# Shaping a minibinder against a UDP-glucose/GDP-mannose dehydrogenase C-terminal domain

The starting design was an 87-residue minibinder that met its target with two helices and a strand. The target was a UDP-glucose/GDP-mannose dehydrogenase C-terminal domain-containing protein from Streptomyces triticiradicis.

Target sequence: MGERGRPLTGARILIVGMAYKPGVEDLRESPALEIFDELARQGARVRFTDSMVRAAHVAGDIQESLLSPQTHEWDLVLVHTVHPGDDLTWLDDRDDVLDATYRLDTVAAKETL

Starting binder: MSALARRALILARLPPELLRLLFPGARHEVPSEEARVVEVREPSPNRAVAAIRDPRTGRVYRVEVRRIPGTKRSRAALYLASEAPRQ

Backbone model:
């Protein structure tokens, strides 16, 4: 019942890119806001970093963009928005990174098993 | 268990609402809250696959996490196994 309601309890999750698309500061209708809120609702410790967004209203509070995310330990890093000029090469040596910059469809195609 | 396999497990255990957000093309074909991971395989050092059985529908889904060549980053796909991955 309600006691089990946080399956991600304690998971440290970083969202890279909160803007709804590359090159803008606009957060309105960004999927990353919903992803943040739902991850937090599931018990995760969620932070974000975004070179064009300094702060966002998420999980019932104002949170600031994390300035040095590479100094933290993460269980999962979700790359949602990459702005022109962003240097994300610090992610290339990490094995906790999931690239979500492309929209994955339900796939019956050649890139799946 | 490798990092890719742990990542596949994390994704495979997400509730349907998150799966729809993370895999928007699959929004009507995601496992239900009753679904459970039944197998995790690592077909190669760069791929991990979590199989998910949904007892409500009898369907089997897969979350595949694949390392992006030249990096340690990975991409994920969610698909319904009965719609047949290629092989």
């Amino acid at each position: 019942m309600g006691e089990r309601g946080r399956p991600l309890t304690g998971a440290r999750i970083l969202i890279v890119g909160m803007a709804y698309k590359p090159g803008v500061e606009d957060l309105r209708e960004s999927p990353a806001l919903e992803i943040f809120d739902e991850l937090a609702r599931q018990g995760a410790r969620v932070r974000f970093t975004d070179s064009m967004v300094r702060a966002a209203h998420v999980a019932g509070d104002i949170q600031e963009s994390l300035l040095s995310p590479q100094t933290h330990e993460w269980d999962l890093v979700l790359v949602h928005t990459v702005h022109p000029g962003d240097d994300l090469t610090w992610l290339d040596d990490r094995d906790d990174v999931l690239d979500a910059t492309y929209r994955l469809d339900t796939v019956a195609a050649k890139e799946t098993l | 268990m490798s990092a890719l396999a742990r990542r596949a497990l994390i994704l495979a255990r997400l509730p349907p609402e998150l799966l729809r957000l993370l895999f928007p093309g699959a929004r009507h074909e995601v496992p239900s809250e009753e679904a459970r991971v039944v197998e995790v395989r690592e077909p190669s050092p760069n791929r991990a696959v979590a199989a998910i059985r949904d007892p409500r529908t009898g369907r089997v889904y897969r979350v595949e996490v694949r390392r992006i060549p030249g990096t340690k980053r990975s991409r994920a796909a969610l698909y319904l196994a009965s719609e047949a991955p290629r092989q």

Every structure and outcome here came from prediction, with nothing measured at the bench.

The binder's first helix lay against the target's D95, D96 and L98. Its second helix set L18, L21 and L22 against the target helix carrying E34, I35, E38 and L39. Its fourth strand paired, through S74, with the backbone of the target's V97 and D99. Each round of changes was made on the best design so far, the current lead, and compared with it.

## The acidic helix and the flanking loops

Round 1 combined P15S and E17K, and the binder was predicted to grip the target more firmly than the starting design. Binder position 17, in the second helix, had held a glutamate close to the target's E38. Lysine replaced that like-charge pairing with salt bridges to the target's E34 and E38. In the preceding loop, proline had only rested against the target's Q42, whereas serine hydrogen-bonded to it. The pose shifted, and either change could have helped. Both were carried forward.

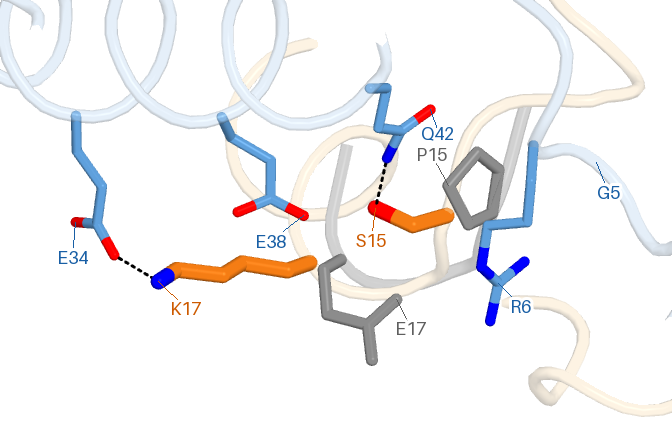
P15S and E17K near the target's E34, E38 and Q42, with old side chains in gray, new ones in orange and target residues in blue. These views use one predicted model apiece and draw its polar contacts as dashes; only those that persist from model to model count as bonds in the text.

Round 2 tried F23L and R86Q, with no clear effect on predicted binding. In the loop after the second helix, F23 had leaned on the target's L113, while the smaller leucine only grazed the target's Y102 in a shifted pose. Position 86, in the binder's tail, had no stable partner either way. The phenylalanine contact seemed dispensable at this stage, and the lead stayed.

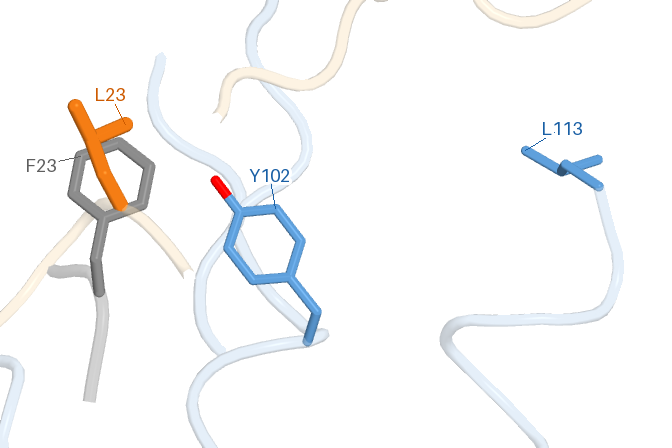
F23L with the target's Y102 and L113.

In round 3, R36Q came out as affinity-enhancing in the model. This arginine, on the binder's first strand, had formed a salt bridge with the target's E3 but also sat near the target's positively charged R4. Glutamine made no lasting contact. The pose shifted, bringing the binder's A12 and R13 onto the target's R6 and giving R13 a backbone hydrogen bond to the target's Q42. Relieving the repulsion may have let the first helix settle. R36Q joined the lead.

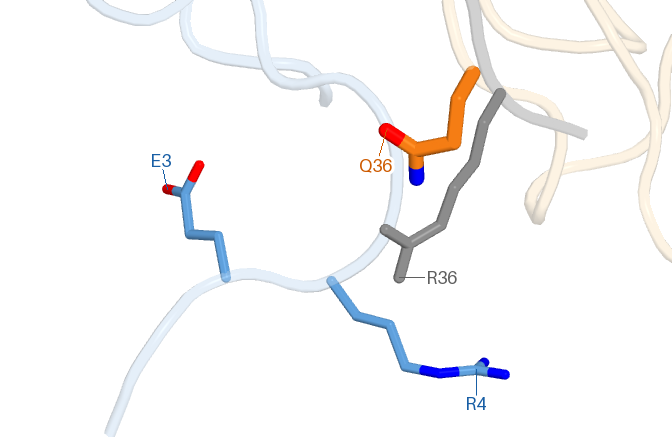
R36Q with the target's E3 and R4.

Round 4 paired P16L with A77K, and predicted binding went sharply down. Proline 16, at the start of the second helix, had brushed the target's R6, and leucine brushed R4 instead. On the fourth strand, lysine 77 only skimmed the target's D105 and V107, forming no salt bridge. As the pose moved, the binder's I10 lost the target's D75, and A12 and R13 lost the target's R6. Proline often suits a helix's first turn, so removing it may have disturbed that corner, but neither change was tested alone. Both were dropped.

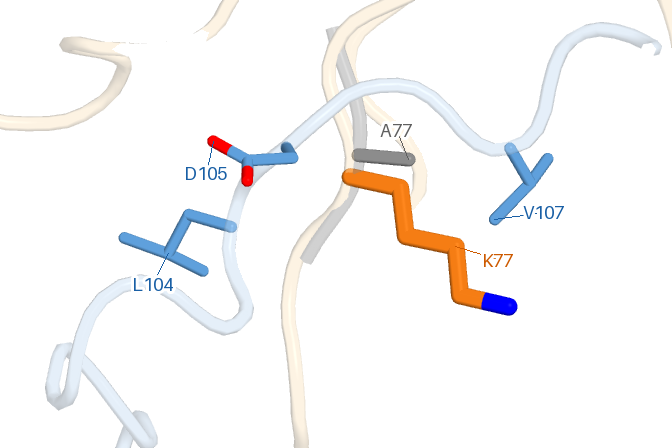
A77K with the target's L104, D105 and V107.

Round 5, S15P with S82E, gave a binder expected to hold on less firmly than the current lead. Serine 15 had hydrogen-bonded to the target's E38 and, through its backbone, to Q42. Proline, which has neither a hydroxyl nor a backbone NH, kept only a simple contact with Q42. The pose shifted, and the same first-helix contacts were lost as in round 4. Position 82, in the tail, had no steady partner before or after, making S15P the likelier cause. Neither change stayed.

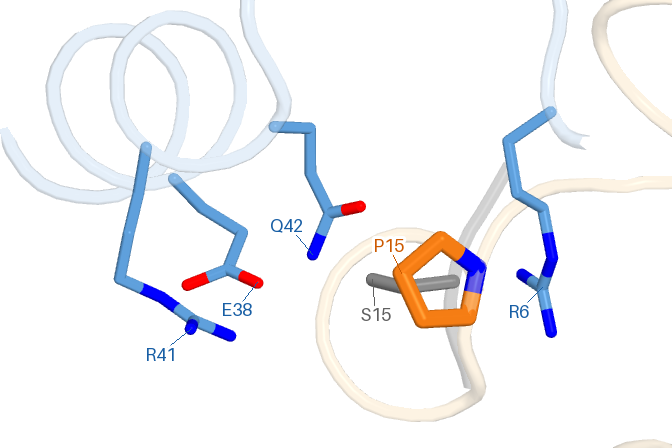
S15P with the target's R6, E38, R41 and Q42.

## The first helix and the strand pairing

Round 6 introduced R7I and S74A, and the computed effect on binding was strongly favorable. In the first helix, R7 had lain against the target's L76, D95 and D96 and hydrogen-bonded to the D95 backbone. Isoleucine kept only L76 and D96, plausibly suiting the leucine better than a flexible, charged side chain had. Alanine 74 preserved the strand pairing with the target's V97 and D99, giving up serine's extra bond to the V97 backbone. Elsewhere, the binder's L22 reached the target's L78, I68 met D99, and K72 bonded to the D93 backbone. The credit could not be divided, and both changes entered the lead.

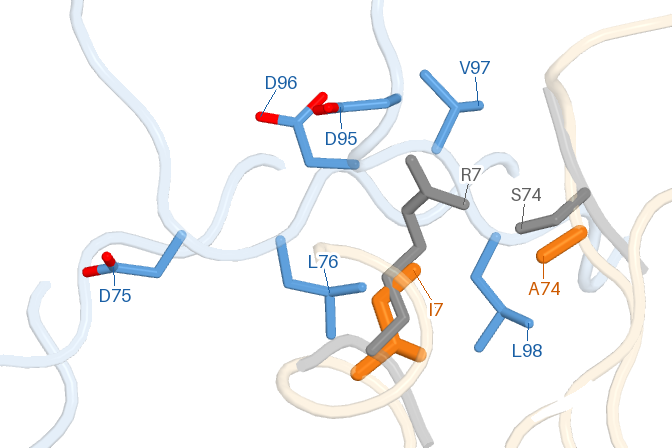
R7I and S74A with the target's L76, D95, D96, V97 and L98.

In round 7, R13F with F23M was predicted to be affinity-reducing. At the end of the first helix, phenylalanine retained arginine's contacts with the target's P7 and Q42. Binder F23 had by now settled against the target's L104, and methionine traded that for a glancing touch on Y102. The pose shifted, costing the binder's S15 hydrogen bonds to the target's E38 and Q42. Since leucine had been tolerated at 23 in an earlier lead, the missing ring was an uncertain explanation. The pair was discarded.

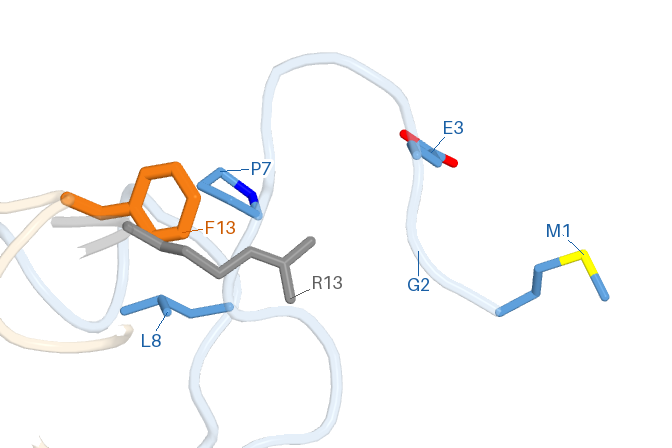
R13F with the target's M1, G2, E3, P7 and L8.

Round 8 made two reversions, K17E and A74S, and modelled binding moved downward. Glutamate 17 gave up the salt bridge to the target's E34 and again faced the like-charged E38. Serine 74 regained its extra bond to the target's V97 backbone, but the pose shifted and the binder's R13 and S15 lost their backbone bonds to the target's Q42. Charge repulsion fitted both this round and round 1, though A74S could have contributed. The lead was unchanged.

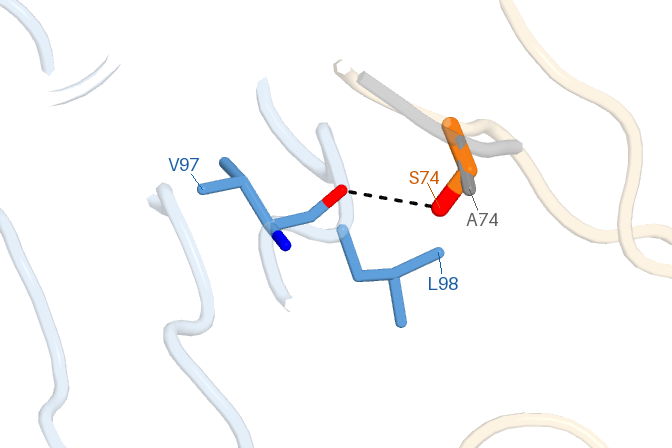
A74S with the target's V97 and L98.

Round 9 combined S15P with A74S, yielding a weaker predicted grip than the current lead's. Proline again removed the hydrogen bonds to the target's E38 and Q42, and the neighboring binder residues R13 and K17 lost contacts with that helix. Serine 74 bonded as in round 8. S15P had now fared worse with two different companions, which pointed toward serine at 15 without isolating it. Neither reversion was kept.

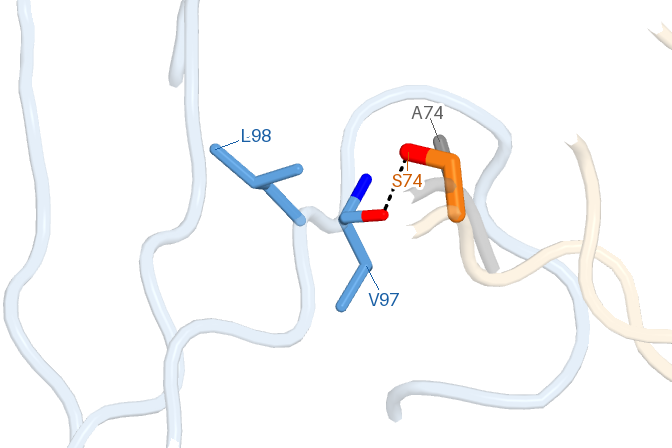
A74S beside the target's V97 and L98.

## The loops and the hydrophobic face

Round 10 tested L14T and R73M, whose computed effect on binding was essentially nil. In the loop between the helices, position 14 exchanged a nonpolar contact with the target's L8 for a hydrogen bond to Q42. Just before the fourth strand, R73 had touched the target's L91 and V97, bonded to the L88 backbone and formed a salt bridge with D92. Methionine lay against the target's V79, V97 and D99 instead. Gains and losses may have balanced in the shifted pose, and the lead stood.

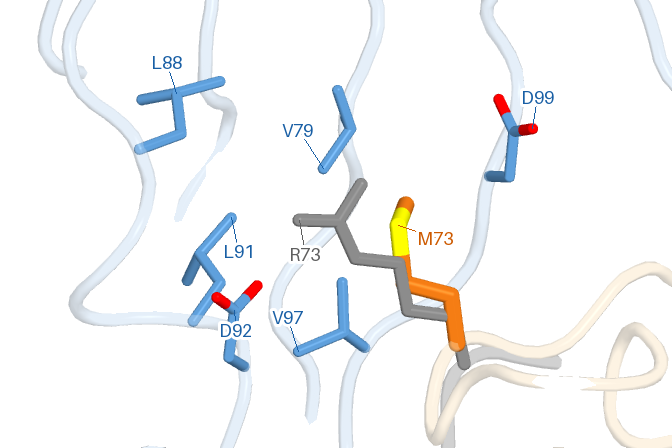
R73M with the target's V79, L88, L91, D92, V97 and D99.

In round 11, R6N and I68W were affinity-neutral by prediction. Binder position 6, in the first helix, went from having no stable partner to hydrogen-bonding with the backbone of the target's D75. Loop residue I68 had rested on the target's D99, which tryptophan hardly reached despite its size, and the binder's K72 lost the target's D93. Neither change was adopted.

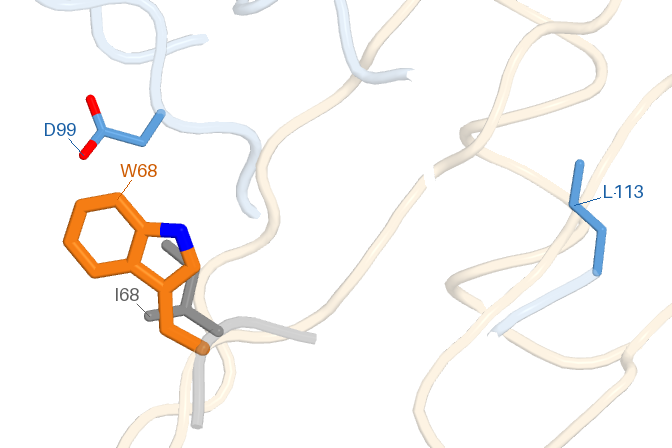
I68W with the target's D99 and L113.

Round 12 brought L22P and R67N, and the direction for predicted binding was steeply downward. L22 had anchored the second helix against the target's I35 and L78. Proline made no stable contact, and the binder took up a different pose. R67, on the third strand, had only brushed the target's D95, and asparagine lost that touch. L22P was the more plausible cause, since it removed a hydrophobic anchor and put proline late in a helix. Both were dropped.

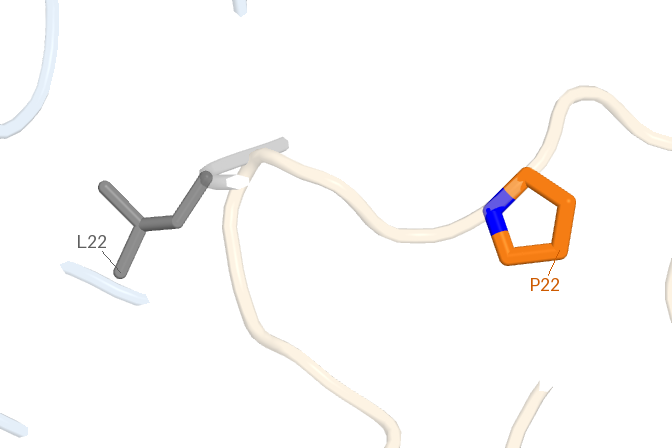
L22P, with the old binder laid onto the new pose and no target residue near enough to draw.

## The fourth strand and its surroundings

Round 13, R75L with A76I, produced a binder modelled as gripping far less firmly than the current lead. R75 had formed a salt bridge with the target's D99 and a hydrogen bond to the R103 backbone. Leucine replaced these with contacts to the target's Y102 and L104. Alanine 76 had lightly touched the target's L98 and L104, while isoleucine pressed on L98. The pose shifted, and contacts with the target's distant E34 and Q42 were lost. Lost polar bonds or added bulk could have been responsible. Neither change was kept.

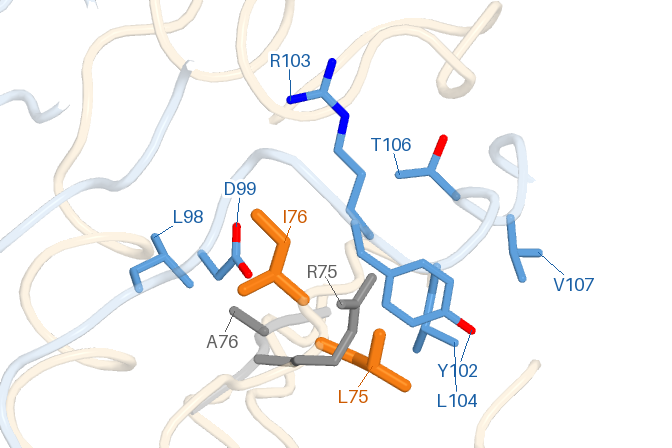
R75L and A76I with the target's L98, D99, Y102, R103 and L104.

Round 14 tried P24L and R75V, with little effect on expected binding. Loop position 24, previously without a steady partner, gained the target's Y102. Valine 75 lost arginine's polar bonds and only grazed the target's L98 and D99 as the pose shifted. The salt bridge therefore seemed expendable, unless P24L compensated, which cast more suspicion on A76I in round 13. The lead remained.

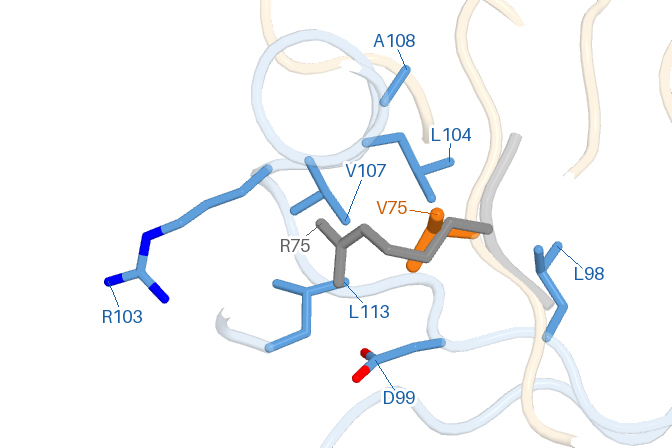
R75V with the target's L98, D99, R103 and L104.

In round 15, R13L and I68E were computed to be affinity-neutral. Leucine 13 kept the contacts with the target's P7 and Q42 and added L8, which the binder's L14 lost. Glutamate 68 put a like charge beside the target's D99, while the binder's R75 gained a salt bridge to the target's D105. These effects may have offset one another, and the pair was not retained.

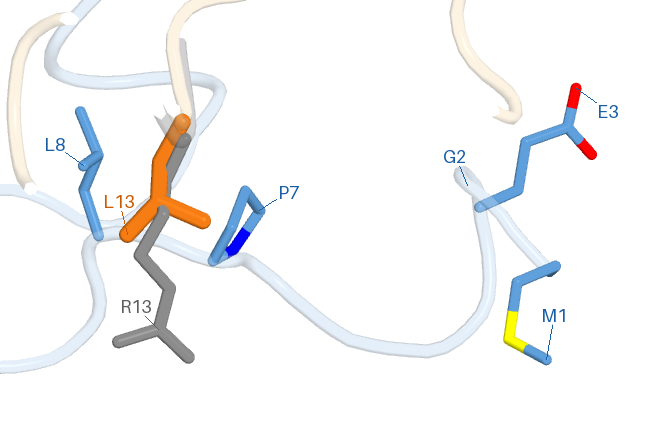
R13L with the target's M1, G2, E3, P7 and L8.

Round 16 combined A3S and R67K, and predicted binding moved neither up nor down. Near the start of the first helix, serine kept alanine's contact with the target's D95 and added a hydrogen bond. Lysine 67 lost arginine's faint touch on the same residue. A bond at this edge may gain little over bonding to water. The lead stayed.

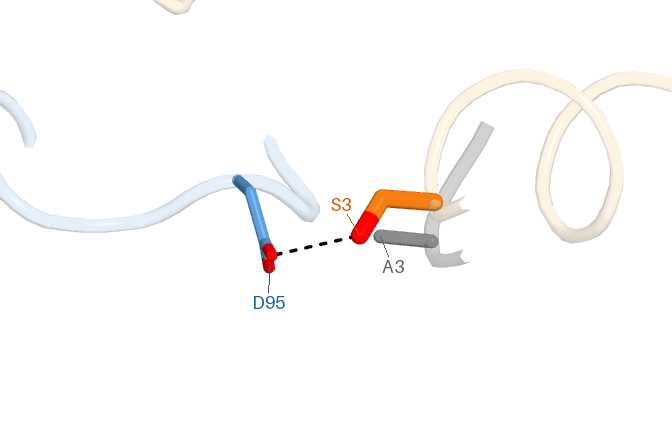
A3S with the target's D95.

Round 17, L19Y with R73T, gave a firmer predicted grip than the current lead's. Position 19, in the second helix, had no stable target contact before or after. Threonine 73 gave up arginine's reach to the target's L88, L91 and D92 and sat against V97 and D99. Farther along, the binder's L78 paired with the target's V107 backbone, A26 bonded to T106, and R75 formed a salt bridge with D105, although some contacts with L8 and Q42 disappeared.

Threonine favors strand conformations and may have helped the pairing extend. Methionine had also touched V97 and D99 without a gain, so those contacts alone did not explain the result, and L19Y could have acted indirectly. Both changes were kept.

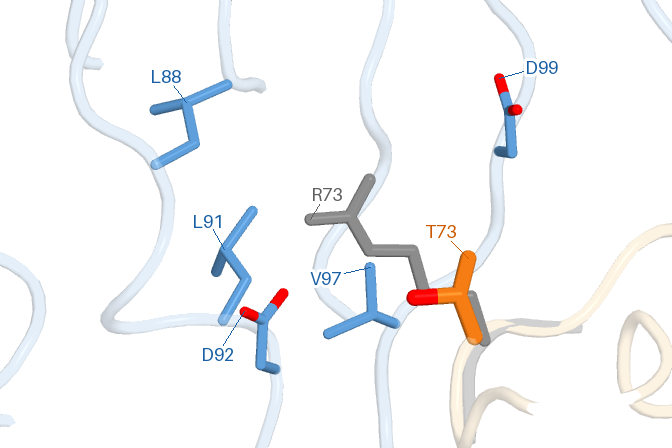
R73T with the target's L88, L91, D92, V97 and D99.

Round 18 tested A74H alone, and its modelled effect on binding was negligible. Histidine preserved the pairing with the target's V97 and D99, touched D95 and added a bond to the V97 backbone, as serine had. The backbone pairing seemed to matter more than these extras, and alanine stayed.

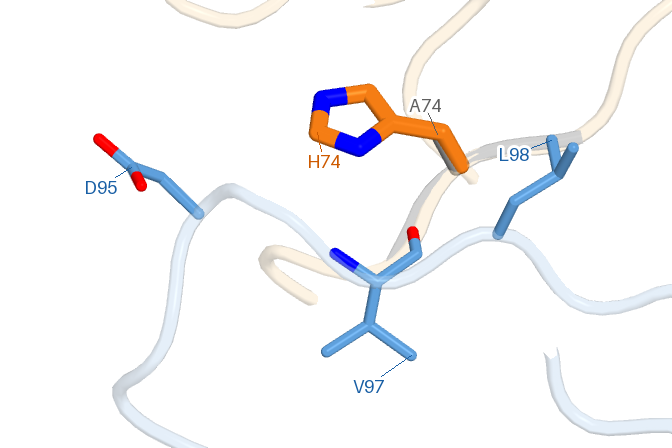
A74H with the target's D95, V97 and L98.

## The whole interface

The best design was the round 17 lead, carrying R7I, P15S, E17K, L19Y, R36Q, R73T and S74A. It was predicted to bind far better than the start, with a confidently modelled interface.

Final binder: MSALARIALILARLSPKLYRLLFPGARHEVPSEEAQVVEVREPSPNRAVAAIRDPRTGRVYRVEVRRIPGTKTARAALYLASEAPRQ

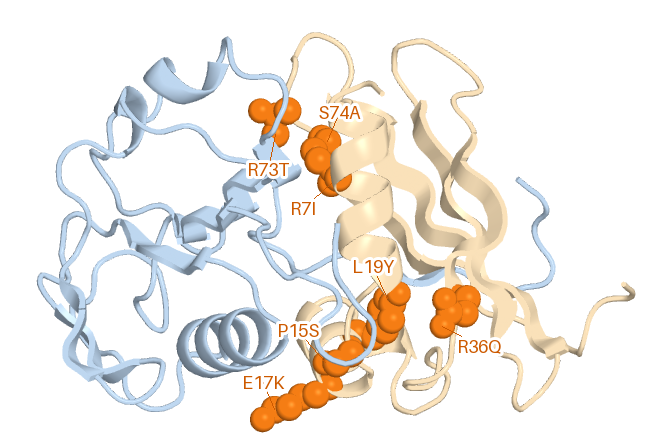
The final complex, with the target in pale blue, the binder in pale orange and side chains that differ from the start as orange spheres.

The predictions favored a hydrophobic center, with binder L18, L21 and L22 covering the target's I35, L39 and L78, and binder I7, I10 and L11 covering the target's L76 and L98. Beside the target's E34, E38 and Q42, they favored a small hydrogen-bond donor at binder position 15 and a positive charge at 17. Near the target's E3 and R4, neutral glutamine at 36 was preferred to arginine.

They also favored a long backbone pairing, running from binder A74 on the target's V97 and D99 to binder A76, L78 and L80 on the target's D105, V107 and A109. Threonine at 73 and a small residue at 76 suited that arrangement, while 74 accepted alanine or histidine. The choices to avoid, all inferred from paired changes, were proline at 15 or 22, glutamate at 17, extra bulk at 76, and the combination of leucine at 16 with lysine at 77.